# Fitting a nanobody to the strands of a propeller domain

A protein surface built from β-strands poses a mixed chemical problem. Its aromatic and aliphatic side chains favor cover from water, while the polar groups among them need hydrogen-bond partners once buried. The target here, a two-component regulator propeller domain-containing protein from the Terrabacteria group, presented such a surface to a nanobody. All structures and outcomes below were predicted by computation, and none was measured in the laboratory.

Target sequence: GLPVGHVTKFFKDSQGFLWVGSDNGLARFDGSNVVHYLTGNKDSVQTNGSFIHNILEDKKNNLWIFTNKSLCYYQRSLNKIHF

Starting nanobody: QVQLVESGGGLVQAGGSLRLSCAASGNIRDIGMVGWYRQTPGSQRELVATIIINKSDSAGNTNYVDSVKGRFTISGDNAKNTVYLQMSSLKPEDTAVYYCNLEQWDYTEGKILKYWGQGTQVTVSS

Computed backbone of the complex, before any changes:
């Protein structure tokens, strides 16, 4: 499940996913499954700095993800976050 | 591509105020993130504040590090492609070179592009 009290942003995208930004990364939720992004187990540099400030969707249905460290871009077709 | 020019630095007494400007020119996208960073000799650049730039929505999200909350305000003027840092209640420990940074997604190259200005010195005397 998602940690309570760590959430900084909720965003429902155009494809029906709920994105949950927190002070320790980002989660994608489809009602049944949770996929984690930008957490500590991906990169030690991200463990203390992945505070998600905001999430916006572009016209290509990909996402801009704004963090305390950088702008990130989620490319849906590749399921990949660019830094 | 993009050039960033900081201005507004200088010498100020403790308790005083300064307003820094970061003017951007070149290929500026509708969406981006601008940050102010500062650096003292012998240390790494540290984040001070960020603002989300969205030209279709003027309500930018701002964030600050704890040491400047309540004293510094970051703001933007989309018409001028300029971001400001209003610094108030300045302390000697705020002395540093201040840099602005712009990050934006390049749809052609498929990558985040990062730009830095050359910096502006802020010196706070006791």
């Amino acid at each position: 499940g998602l940690p309570v009290g760590h959430v900084t942003k909720f965003f429902k995208d155009s494809q029906g996913f709920l994105w949950v930004g927190s002070d320790n990364g980002l989660a994608r939720f489809d009602g049944s499954n949770v996929v984690h992004y930008l957490t500590g187990n991906k990169d030690s540099v991200q463990t203390n700095g992945s505070f998600i400030h905001n999430i916006l969707e572009d016209k290509k249905n990909n996402l801009w993800i704004f963090t305390n460290k950088s702008l990130c871009y989620y490319q849906r077709s590749l399921n990949k976050i660019h830094f | 591509q993009v050039q960033l020019v900081e201005s507004g630095g200088g010498l100020v007494q403790a308790g005083g105020s300064l307003r820094l400007s970061c003017a951007a020119s070149g290929n500026i996208r509708d969406i981006g993130m601008v940050g102010w960073y500062r650096q003292t000799p012998g240390s790494q650049r540290e984040l001070v504040a960020t603002i989300i730039i969205n030209k279709s929505d003027s309500a930018g999200n701002t964030n600050y590090v704890d040491s400047v909350k309540g004293r510094f305000t970051i703001s933007g003027d989309n018409a001028k492609n300029t971001v400001y840092l209003q610094m108030s209640s300045l302390k000697p420990e705020d002395t540093a070179v201040y840099y602005c940074n712009l990050e934006q997604w390049d749809y052609t190259e498929g990558k985040i592009l990062k730009y830095w200005g050359q910096g502006t010195q802020v010196t706070v005397s006791s």

Residues are numbered sequentially along each chain, not by an antibody scheme. Each trial was compared with the parent sequence, meaning the best design up to that point.

## Trial 1: W105F + E109A + G110S

In the binder's CDR3, Trp105 lay against target Tyr73 and His82, Glu109 had no stable partner, and Gly110 only grazed His82. Predicted affinity was essentially unchanged, and the parent sequence was kept.

Phe105 retained both contacts and reached target Trp64, Ser110 hydrogen-bonded to His82 through its backbone, and Ala109 remained free. Elsewhere, gains such as a backbone hydrogen bond between binder Ile112 and target Phe83 may have offset losses, including the bond from binder Tyr107 to target Asp58.

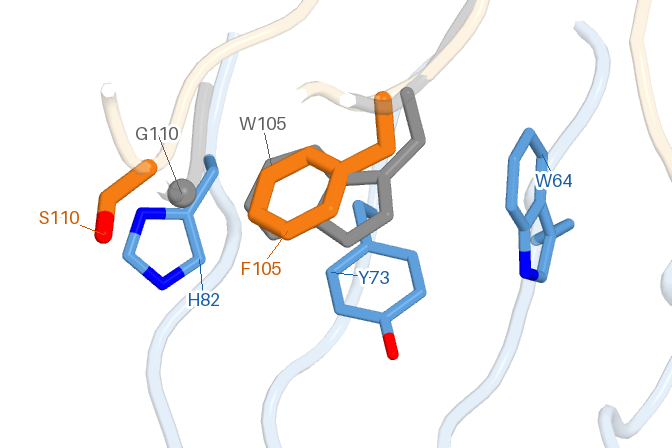
W105F and G110S near target Trp64, Tyr73 and His82, with old side chains in gray, new ones in orange and target residues in blue. Throughout, dashed lines are the polar contacts of just the one model drawn; the discussion ignores those that don't recur across predictions.

## Trial 2: I52L

Ile52, in the binder's CDR2, touched target Asn54 and Phe66. The predicted effect of leucine was neutral, so isoleucine stayed. Leu52 met the same residues, suggesting that the branch point mattered little at this size.

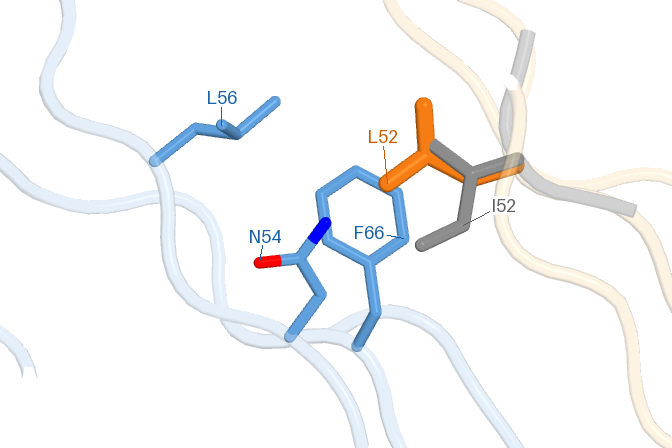
I52L beside target Asn54, Leu56 and Phe66.

## Trial 3: I52V

Valine shortened the same binder side chain, which lay against target Asn54 and Phe66. Predicted affinity held about level, and the mutation was not adopted. Val52 kept Phe66 but lost Asn54, while binder Asn63 gained target Asn68. The Asn54 contact was apparently dispensable or compensated.

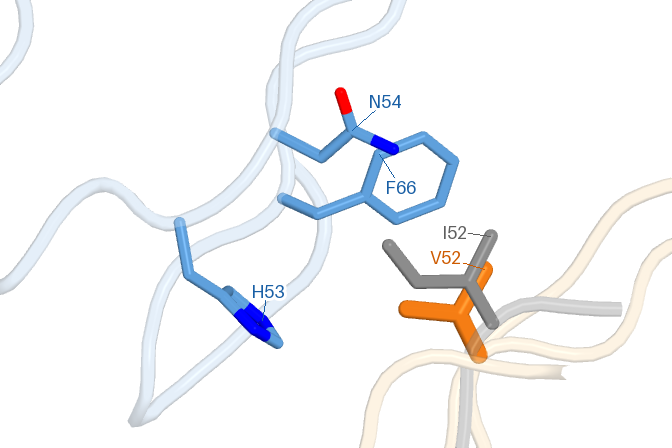
I52V beside target His53, Asn54 and Phe66.

## Trial 4: Y107G

The binder's CDR3 residue Tyr107 hydrogen-bonded to target Asp58 and also touched Lys60, Trp64 and Tyr73. With glycine, predicted affinity fell sharply, and the mutation was discarded.

The variant could not be placed reliably on the target. Tyrosine offers both a broad ring and a hydroxyl suited to a carboxylate, and removing them probably cost the loop an anchor.

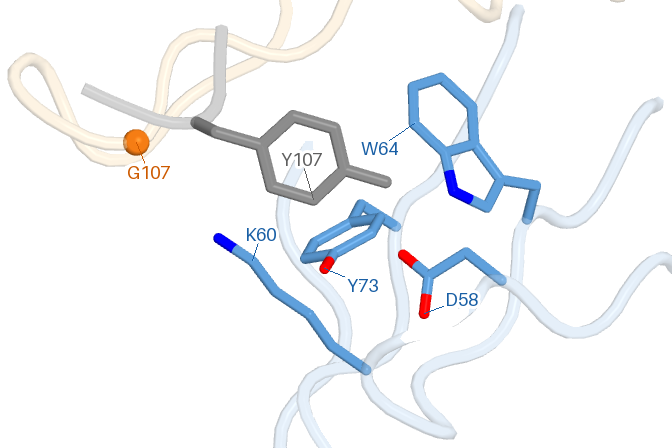
Y107G with target Asp58, Lys60, Trp64 and Tyr73.

## Trial 5: E103G

Glu103, also in the binder's CDR3, rested against target Ser70 and Leu71 and hydrogen-bonded to the Leu71 backbone. The predicted effect was strongly negative, so glutamate remained.

No dependable binding geometry emerged. A carboxylate can satisfy an exposed backbone NH, which glycine has no side chain to reach, and the added flexibility may also have loosened the loop.

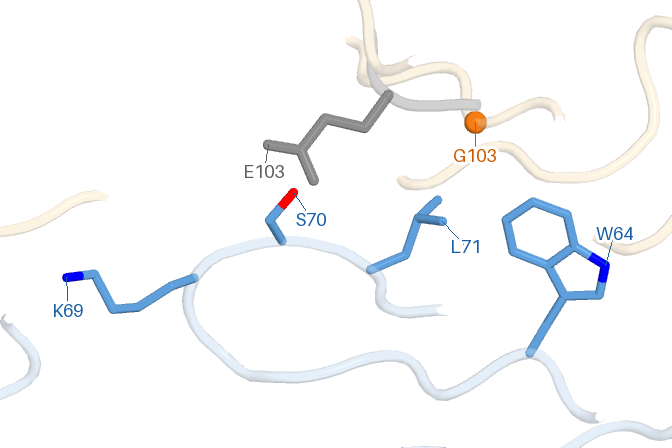
E103G with target Trp64, Lys69, Ser70 and Leu71.

## Trial 6: I31V

In the binder's CDR1, Ile31 sat against target Trp64 and Phe66. Predicted affinity rose with valine, and this variant became the parent sequence. Val31 touched the same aromatic residues, so the contacts did not explain the gain.

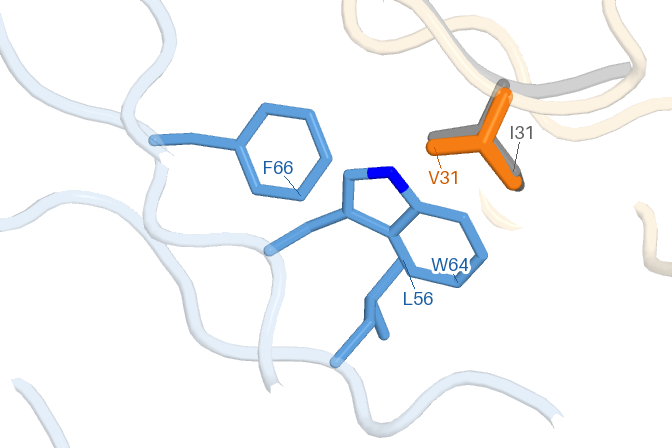
I31V near target Leu56, Trp64 and Phe66.

## Trial 7: G32A + M33R + E103D

In the binder, Gly32 brushed target Phe66 and Leu71, Met33 lay across Phe66, Ser70 and Leu71, and Glu103 touched Ser70 and bonded to the Leu71 backbone. The combined predicted effect was positive, and all three mutations were carried forward.

Arg33 preserved methionine's contacts and added hydrogen bonds to the backbone of target Thr67 and Asn68. Asp103 kept the Leu71 bond with less packing, Ala32 only skimmed Phe66, and binder Leu47 gained target Asn68. Arginine's long stem and donor-rich tip plausibly suited a greasy patch bordered by carbonyls, but no mutation could be credited individually.

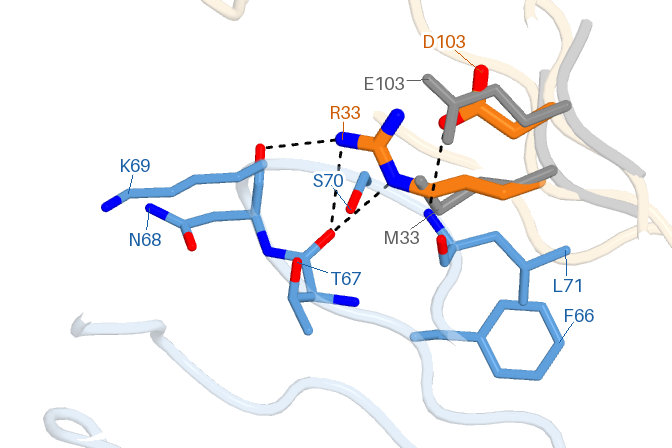
M33R and E103D along the target stretch from Phe66 to Leu71.

## Trial 8: R33E + I52L + G110F

The binder's Arg33 bonded to the backbone of target Thr67 and Asn68, Ile52 touched Asn54 and Phe66, and Gly110 lay just within reach of His82. Predicted affinity fell steeply, leaving the parent sequence in place.

The modelled arrangement was too uncertain to assign contacts. Glutamate was a likely culprit, since it cannot donate hydrogen bonds to carbonyls and I52L had earlier been neutral, but the bulky Phe110 could also have contributed.

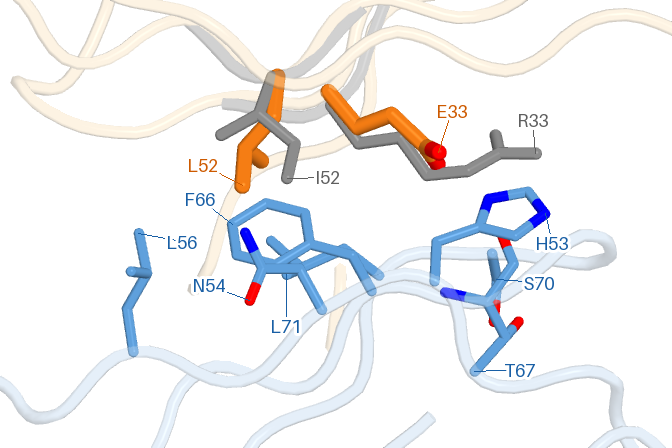
R33E and I52L, overlaid on the earlier design's pose, near target Asn54, Phe66, Thr67 and Leu71.

## Trial 9: V31L + R33Y + Y107F

Binder Val31 touched target Trp64 and Phe66, Arg33 reached across Phe66 to the Thr67 and Asn68 backbone, and Tyr107 bonded to Asp58 while touching Lys60 and Tyr73. A large negative effect was predicted, and none of the mutations was kept.

Leu31 retained its partners. Tyr33 covered much the same surface and bonded to Thr67, but no longer to Asn68. Phe107, lacking a hydroxyl, lost Asp58 as well as Tyr73 and touched only Lys60. The missing hydrogen bonds may account for the fall, although the causes could not be separated.

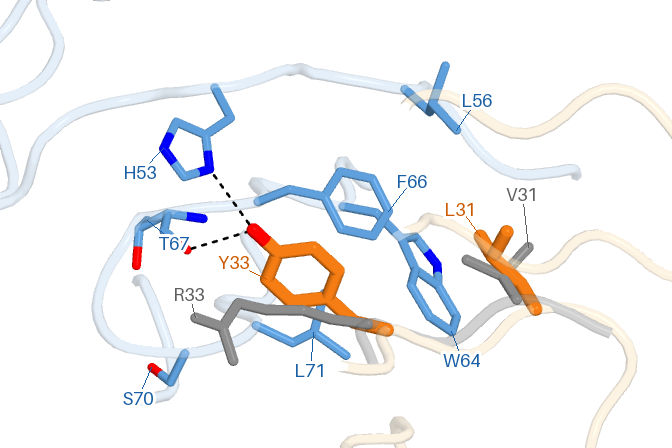
V31L and R33Y near target Trp64, Phe66, Thr67, Ser70 and Leu71.

## Trial 10: W105Y

The binder's Trp105 lay against target Tyr73 and His82. Tyrosine made little difference to predicted affinity, and tryptophan was retained.

Tyr105 held both contacts, and backbone hydrogen bonds appeared from binder Gly110 to target His82 and from binder Ile112 to target Phe83. Together with Phe105 in trial 1, this suggested that a smaller aromatic ring was sufficient.

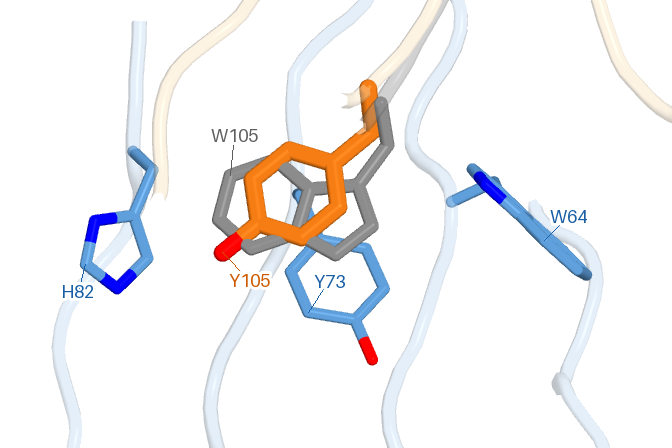
W105Y beside target Trp64, Tyr73 and His82.

## Trial 11: R33K + D103Y + I112Y

Binder Arg33 bonded to the backbone of target Thr67 and Asn68, and Asp103 to that of Leu71. Ile112, in CDR3, nestled against target Leu71, Cys72 and Phe83. Predicted affinity dropped markedly, and the variant was set aside.

No trustworthy pose was found. Lysine preserved the charge but not arginine's spread of donors, Tyr103 removed the carboxylate, and Tyr112 added bulk. Any of these could have been responsible.

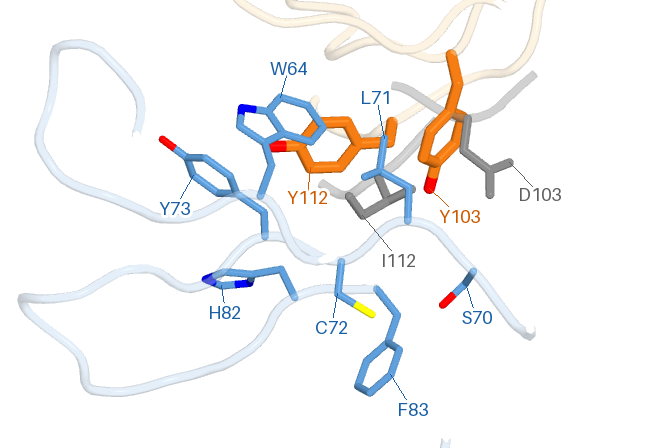
D103Y and I112Y near target Ser70, Leu71, Cys72, Tyr73 and Phe83.

## Trial 12: V31I

This mutation restored isoleucine where binder Val31 met target Trp64 and Phe66. The predicted effect was negligible, so valine stayed. Ile31 made the same contacts. Valine's advantage in trial 6 may therefore have depended on neighboring residues that had since changed, or been less secure than it first seemed.

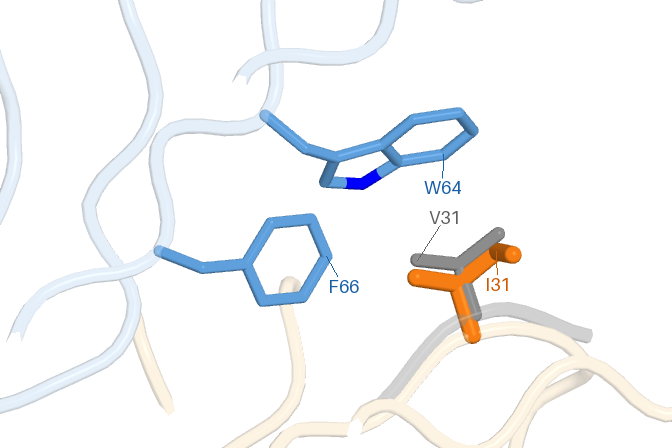
V31I against target Trp64 and Phe66.

## Trial 13: D103G

The binder's Asp103 hydrogen-bonded to the backbone of target Leu71. Glycine brought a large fall in predicted affinity and was not retained. As in trial 5, the complex had no well-defined arrangement. Since both acids made this bond and glycine replaced neither successfully, it probably helped to fix the binder in place.

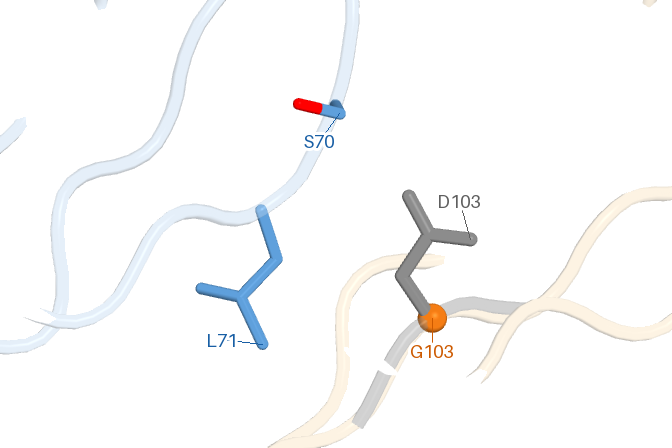
D103G, overlaid on the earlier design's pose, with target Ser70 and Leu71.

## Trial 14: G110E

Binder Gly110 made only glancing contact with target His82. With glutamate, predicted affinity rose, and the mutation entered the parent sequence.

Glu110 formed a hydrogen bond with target Gln75. Its length and carboxylate tip probably let it recruit an amide that glycine could not reach, and that Ser110 had not engaged in trial 1.

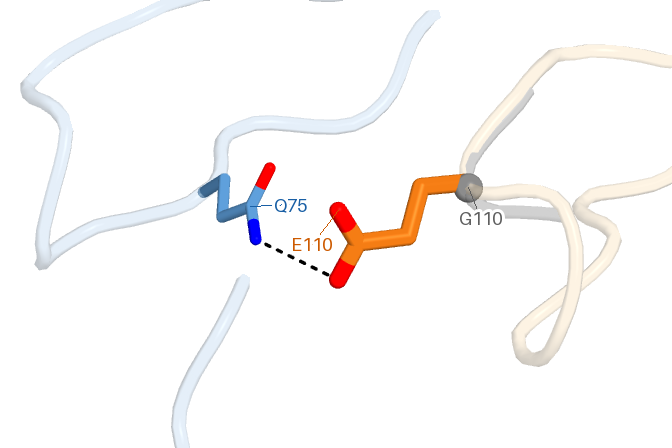
G110E with target Gln75.

## Trial 15: I52W

Binder Ile52 still touched target Asn54 and Phe66. For tryptophan the predicted effect was severely negative, and isoleucine was kept.

Trp52 touched only Phe66, and the disturbance spread. Binder Arg33 lost its bond to target Asn68, binder Leu47 lost contact with the same residue, and binder Asp103 lost its bond to target Leu71. Where leucine and valine had fitted, the large indole probably pushed the surfaces out of register.

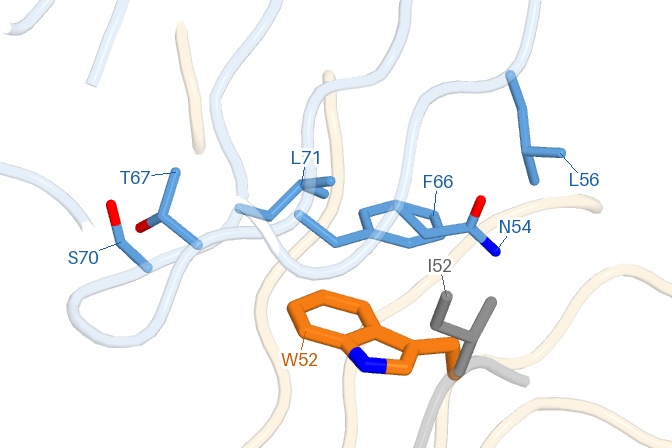
I52W near target Asn54, Phe66, Thr67 and Leu71.

## Trial 16: R33I

Binder Arg33 spanned target Phe66, Ser70 and Leu71 and bonded to the Thr67 and Asn68 backbone. Predicted affinity fell heavily with isoleucine, so the parent sequence stood.

The variant had no reliable placement. Lost hydrogen bonds may not be the whole reason, because methionine had served in the starting design without them. The short, β-branched isoleucine probably also lacked the reach of those two flexible side chains.

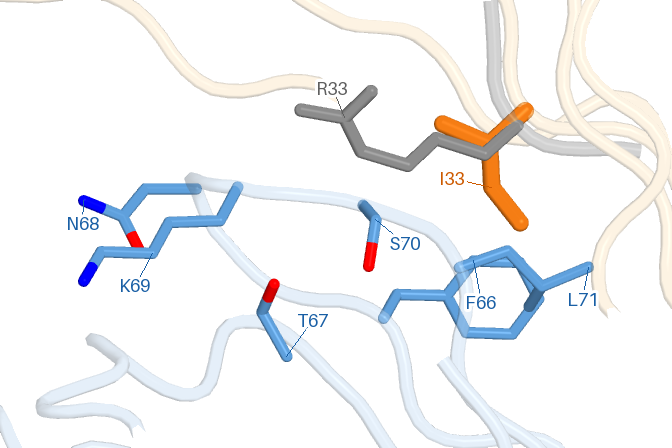
R33I, overlaid on the earlier design's pose, along the target stretch from Phe66 to Leu71.

## The final design

The best design came from trial 14 and carried I31V + G32A + M33R + E103D + G110E. Its predicted affinity was far higher than that of the starting nanobody, and its interface was modelled with confidence.

Final nanobody: QVQLVESGGGLVQAGGSLRLSCAASGNIRDVARVGWYRQTPGSQRELVATIIINKSDSAGNTNYVDSVKGRFTISGDNAKNTVYLQMSSLKPEDTAVYYCNLDQWDYTEEKILKYWGQGTQVTVSS

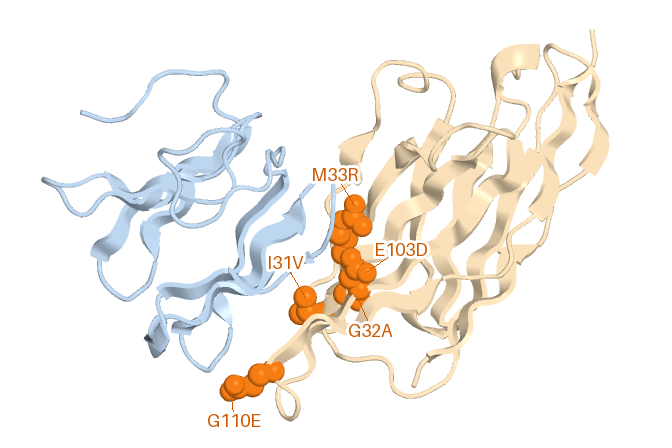
The final complex, with the target in pale blue, the binder in pale orange and side chains that differ from the start as orange spheres.

## What the predictions favor at this site

The predictions favored a hydrophobic core secured by well-placed hydrogen bonds. Binder position 33 was best served by arginine, lying across target Phe66 and Leu71 and bonding to the Thr67 and Asn68 backbone. Position 103 favored aspartate or glutamate for the target's Leu71 backbone, and position 107 favored tyrosine facing target Asp58. Glutamate at binder position 110 added a link to target Gln75.

Around these anchors, valine or isoleucine suited binder position 31 against target Trp64 and Phe66, a modest aliphatic side chain suited position 52, and an aromatic ring suited position 105 against target Tyr73 and His82. Binder Ile112 covered target Leu71, Cys72 and Phe83, but was never varied alone.

The clearest choices to avoid in the binder were glycine at 103 or 107, tryptophan at 52 and isoleucine at 33. Glutamate, lysine and tyrosine at 33, like phenylalanine at 107, were suspect, but their poor predictions came only in combination with other mutations.